Nanobody design against a bacterial DUF1883 domain-containing protein

Target sequence: MNFLHYELRLKKGDVVEVKIDKQANVQLLDEISFTNYKKGKKYSSIGGLSKDLLVKLTSPYKGLWHLVVDLGGHAGTVKASVQVNKG

Starting nanobody, numbered sequentially along the chain: QVQLVESGGGSVQAGGSLRLSCAASGKIFIIKYMGWFRQAPGKEREGVAALSADGDWTYYADSVKGRFTVSLDNAKNTVYLQMNSLKPEDTALYYCAASDGWLPRPLTVENYDYWGQGTQVTVSA

All structures and binding outcomes here are computed predictions, not measurements.

Round 1. The binder takes Y59I in CDR2 and W102R in CDR3. Y59 hydrogen-bonds to the target's G72 backbone and rests against H74, while W102 pairs backbones with target Y43 and covers S44, G48 and L49. The predicted hold on the target is much looser, so the starting design remains the baseline. I59 cannot make the G72 bond, and R102 keeps the pairing but covers less surface. Either lost ring could be responsible.

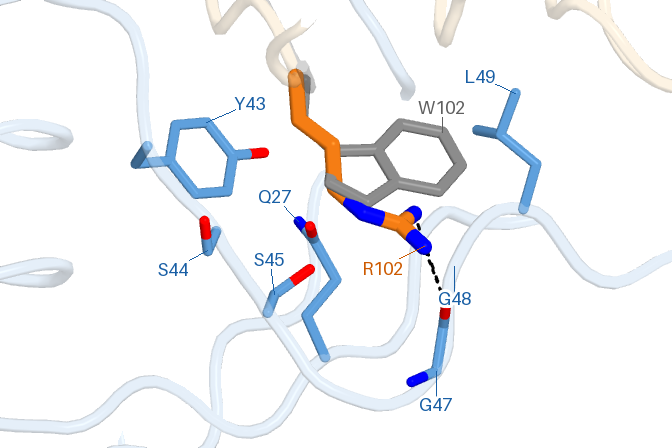
W102R beside target Y43, S45 and G47, with the old side chain gray, the new one orange and target residues blue. Dashes in these pictures mark polar contacts in a single prediction; the description keeps to bonds found in a majority of the models.

Round 2. G101F and D113N alter CDR3, where G101 grazes target K42 and Y43, and D113 forms a salt bridge with K42. The variant is predicted to engage the target far more weakly than the baseline and is dropped. No reliable pose emerges. Lost charge at 113 or crowding at 101 could explain this.

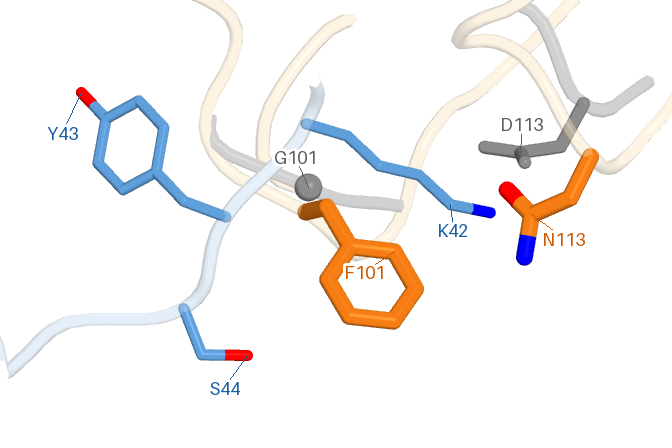
G101F and D113N near target K42, Y43 and S44.

Round 3. D56G removes a CDR2 salt bridge to target K51, and R105K changes a CDR3 residue that brushes target M1. Together they yield a tighter predicted binder, which becomes the baseline. G56 and K105 make little contact, but binder D54 now meets target L49, and binder W57 gains a hydrogen bond to target N25. Glycine may let CDR2 settle differently, though neither mutation is tested alone.

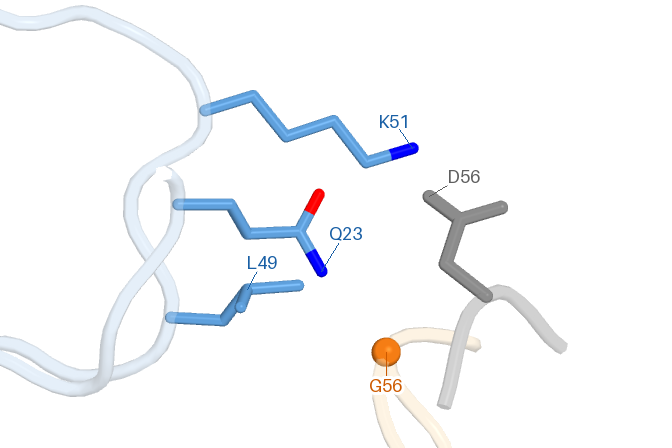
D56G near target Q23, L49 and K51.

Round 4. The mutations are W57F and L103K. Binder W57 lies against target A24, N25, L49, L71, G72 and H74, and L103 leans on target K42. Predicted binding is much looser, and the baseline stands. The complex cannot be modelled with confidence. Phenylalanine is smaller and lacks the indole's hydrogen-bond donor, while K103 may repel K42.

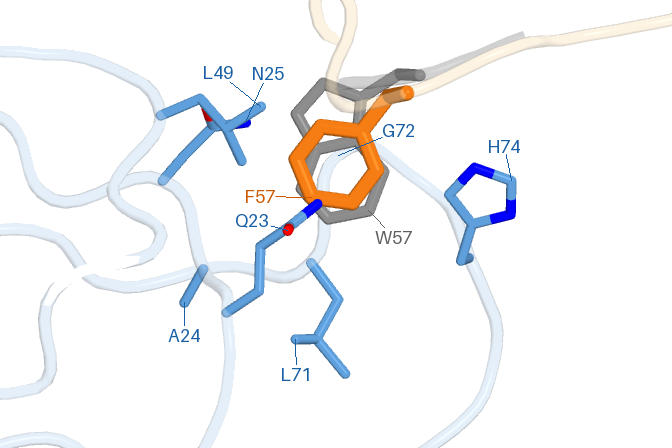
W57F among target A24, N25, L49, L71, G72 and H74.

Round 5. D54Y replaces a binder contact with target L49, and W102S removes the ring lying on target Q27, Y43, S44 and G48. This variant is expected to engage the target less strongly than the baseline and is set aside. Y54 finds no stable partner, S102 touches only Y43, and binder W57 loses its N25 bond. Reduced packing in both loops is a plausible cause.

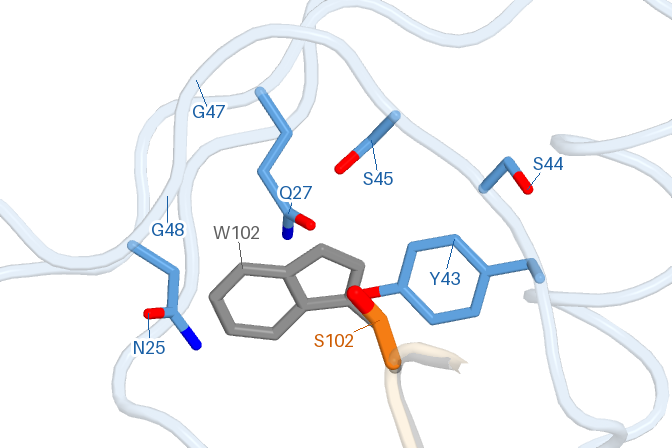
W102S beside target Q27, Y43, S44 and S45.

Round 6. S99T and G101D change CDR3 residues that only skim the target, S99 at K42 and G101 at K42 and Y43. The pair yields a far looser predicted binder and is not kept. T99 makes no lasting contact. D101 forms a salt bridge with K42, but binder D100 loses its own, so the extra acid appears to displace an interaction rather than add one.

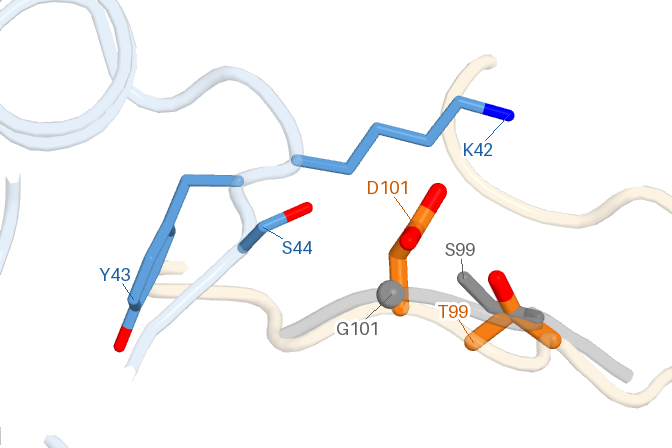
S99T and G101D near target K42, Y43 and S44.

Round 7. S52R in CDR2 and P106Y in CDR3 replace residues with no consistent target contact. The computed hold is much looser, leaving the baseline unchanged. No dependable pose is found, and the contacts do not explain why. The larger side chains, or the loss of proline's rigidity, may disturb the loops.

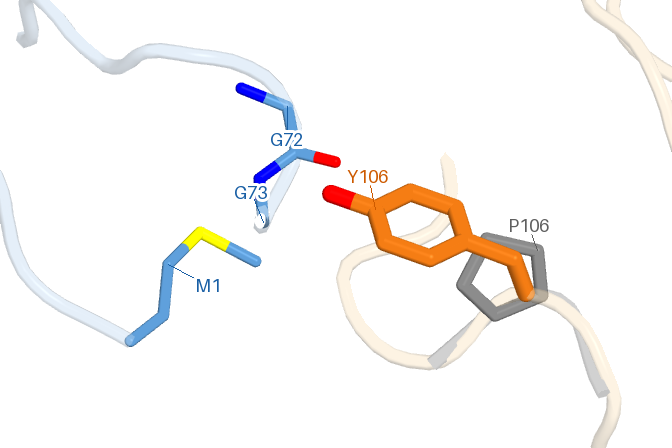
P106Y with target M1, G72 and G73.

Round 8. D100V and D113N neutralize the CDR3 aspartates that form salt bridges with target K42. The variant is predicted to engage far less strongly than the baseline and is discarded. Its placement on the target is uncertain. As in round 2, the result fits a need for negative charge beside this lysine.

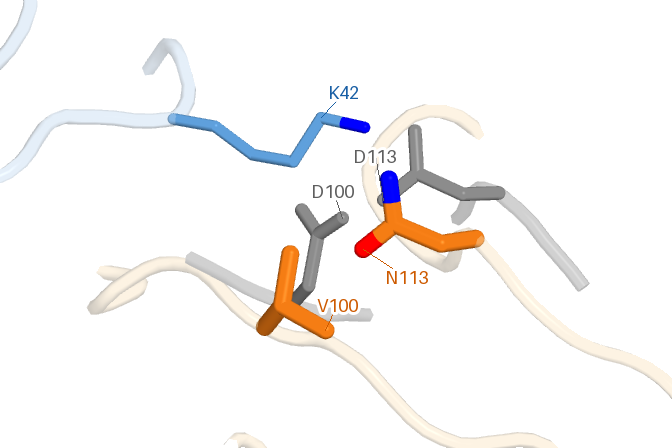
D100V and D113N around target K42.

Round 9. The binder receives T58N and W102Y. T58 makes a backbone hydrogen bond to target H74, while W102 pairs with the target's Y43 backbone and hydrogen-bonds to S45. The mutations give a tighter predicted binder, and both join the baseline. N58 keeps the H74 bond. Y102 keeps the Y43 pairing and trades the S45 bond for one to the G47 backbone. A smaller ring may suit this site, but N58 could also contribute.

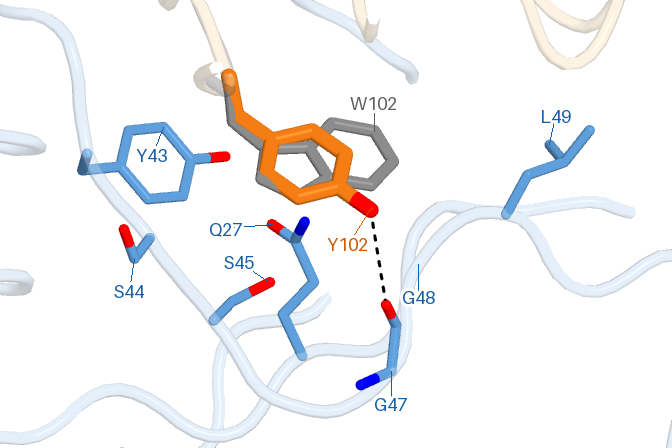
W102Y beside target Y43, S45 and G47.

Round 10. Y59F and Y102F remove hydroxyls from binder tyrosines that hydrogen-bond to the target backbone at G72 and G47, respectively. The predicted hold is looser, so both tyrosines stay. The new rings still pack, F59 against G72, G73 and H74 and F102 against Y43 and G48, but both hydroxyl bonds vanish. Either loss might account for the decline.

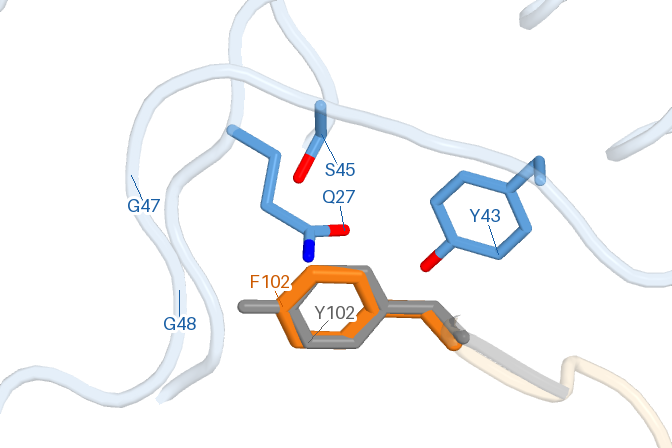
Y102F near target Y43, G47 and G48.

Round 11. D100A and K105Y replace the binder's D100 salt bridge to target K42 and its K105 contact with target G40. The variant is modelled as engaging much more weakly than the baseline and is dropped. Y105 adds a hydrogen bond to the target's M1 backbone, but A100 has no regular contact and binder P104 leaves target Y37. The new bond probably cannot offset the lost charge pair.

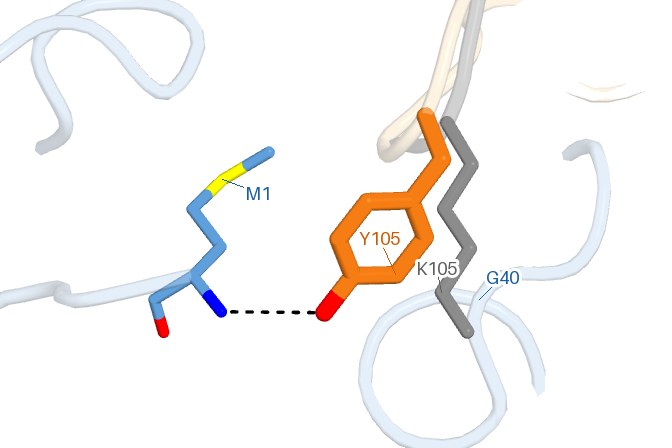
K105Y near target M1 and G40.

Round 12. W57Q and N58H change adjacent CDR2 residues. W57 spans the target patch around N25, L49 and L71, and N58 bonds through its backbone to target H74. They yield a far looser predicted binder, and the baseline stays. No trustworthy pose results. Histidine could in principle keep a backbone bond, so losing the broad indole is the likelier cause, consistent with round 4.

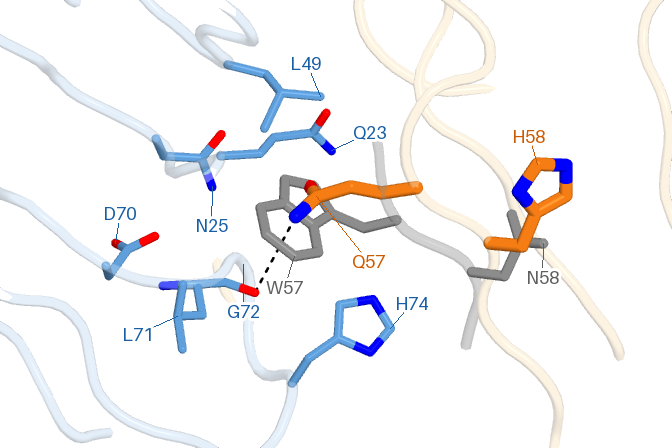
W57Q and N58H near target N25, L49, L71 and H74.

Round 13. D100N and D113A replace the binder's salt-bridge partners for target K42. The expected hold is much looser, and neither mutation is kept. N100 still hydrogen-bonds to K42, while A113 hardly reaches it. A neutral hydrogen bond apparently cannot stand in for the charged pair.

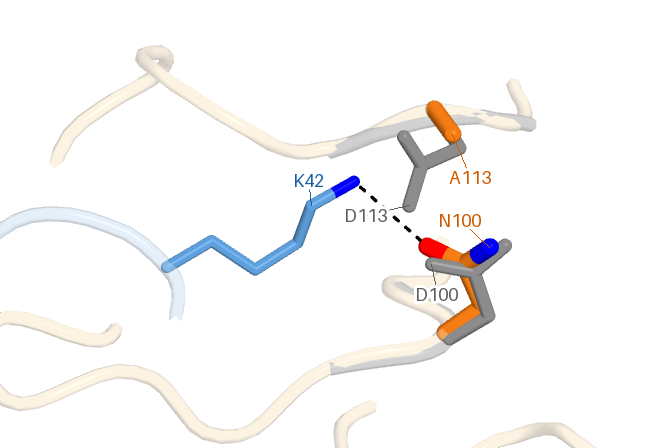
D100N and D113A around target K42.

Round 14. Y102F and P104S alter CDR3, where Y102 bonds to the target's Y43 and G47 backbones and P104 sits against target Y37, G40, K41 and Y43. The variant is predicted to engage more strongly than the baseline and replaces it. F102 keeps the Y43 pairing and lies along S44 and S45. S104 touches M1 and hydrogen-bonds to the Y37 backbone, and binder N111 gains a bond to the target's K42 backbone. Serine brings hydrogen-bond donors that proline lacks, which may help. The result also hints that Y59F was the costly mutation in round 10, though neither round isolates Y102F.

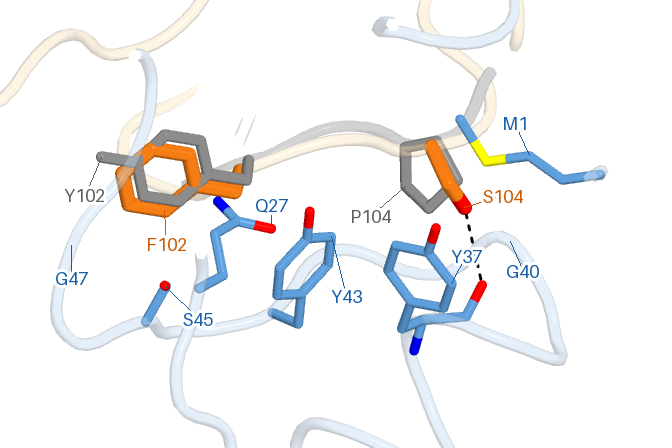
Y102F and P104S near target M1, Y37, Y43 and S45.

Round 15. G56D and N58T restore the starting CDR2 residues. G56 lightly touches target Q23 and L49, and N58 holds the backbone bond to target H74. The reversions yield a much looser predicted binder and are not adopted. D56 regains the K51 salt bridge and contacts L49, which binder D54 no longer reaches, while T58 keeps the H74 bond. As in round 3, the loop's fit may matter more than this salt bridge.

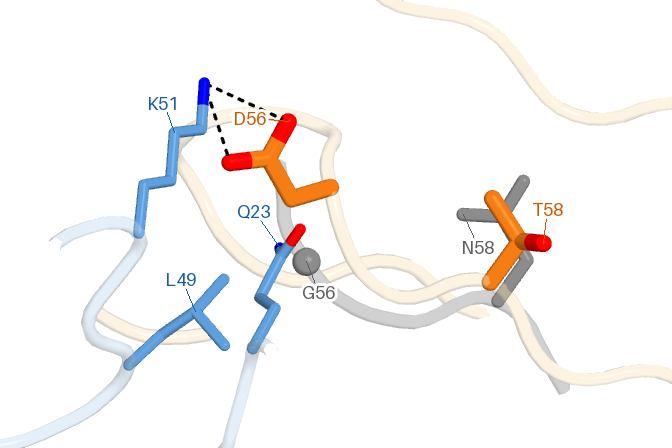
G56D and N58T with target Q23, L49 and K51.

Round 16. The mutations are D54N and F102L. Binder D54 rests on target L49, and F102 lies along target Y43, S44 and S45. Predicted binding is far looser, so the baseline is retained. L102 keeps the same partners, but N54 leaves L49, and the binder also loses its W57 bond to N25, S104 contact with M1 and N111 contact with K41. The N25 bond disappeared in round 5 too, suggesting that D54 helps position CDR2, although both rounds also change position 102.

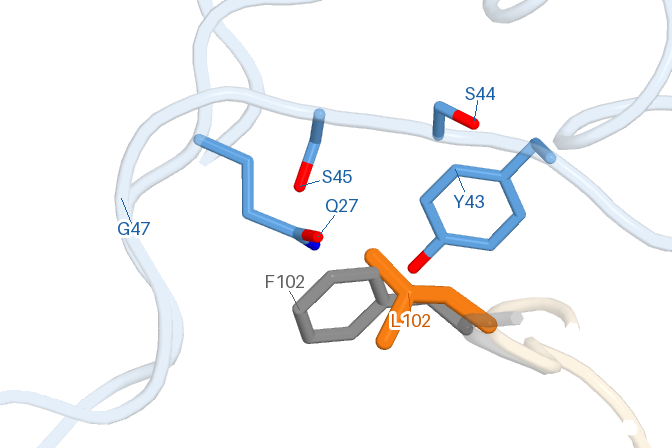
F102L beside target Y43, S44 and S45.

The best design comes from round 14. It carries D56G, T58N, W102F, P104S and R105K, has a confidently modelled interface, and is predicted to bind far better than the start.

Final sequence: QVQLVESGGGSVQAGGSLRLSCAASGKIFIIKYMGWFRQAPGKEREGVAALSADGGWNYYADSVKGRFTVSLDNAKNTVYLQMNSLKPEDTALYYCAASDGFLSKPLTVENYDYWGQGTQVTVSA

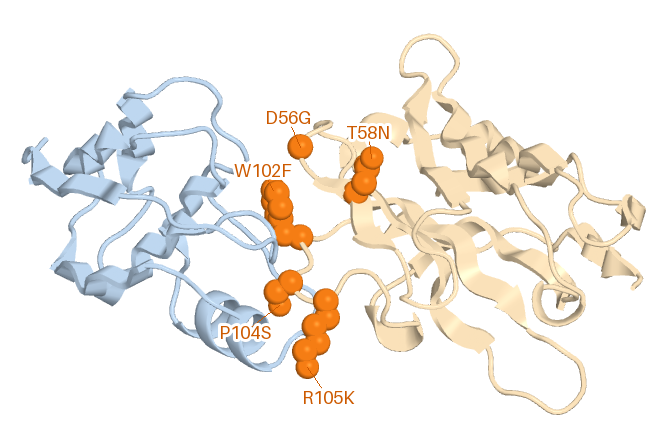
The final complex, with the target pale blue, the binder pale orange and side chains that differ from the start as orange spheres.

The predictions favor a binder that grips this target with both CDR2 and CDR3, although paired mutations leave each residue's share uncertain. In CDR2, they favor tryptophan at 57 across the target's N25, L49 and L71 patch, tyrosine at 59 to bond with the target's G72 backbone, and aspartate at 54 beside target L49. Glycine at 56 and asparagine at 58 are preferred to the starting pair.

In CDR3, they favor aspartates at 100 and 113 around target K42, with L103 packed against it and N111 bonding to the nearby target backbone. Position 102 does best with an aromatic ring and its backbone paired to target Y43. The best design also has a small polar serine at 104, bonded to target Y37, and lysine at 105 beside target G40.

The predictions argue against neutralizing the acids at K42, shrinking W57, removing the ring at 102, or enlarging binder positions 52 and 101. A new salt bridge is no guarantee of improvement, since those from D56 and D101 come with the loss of neighboring contacts and weaker predicted binding.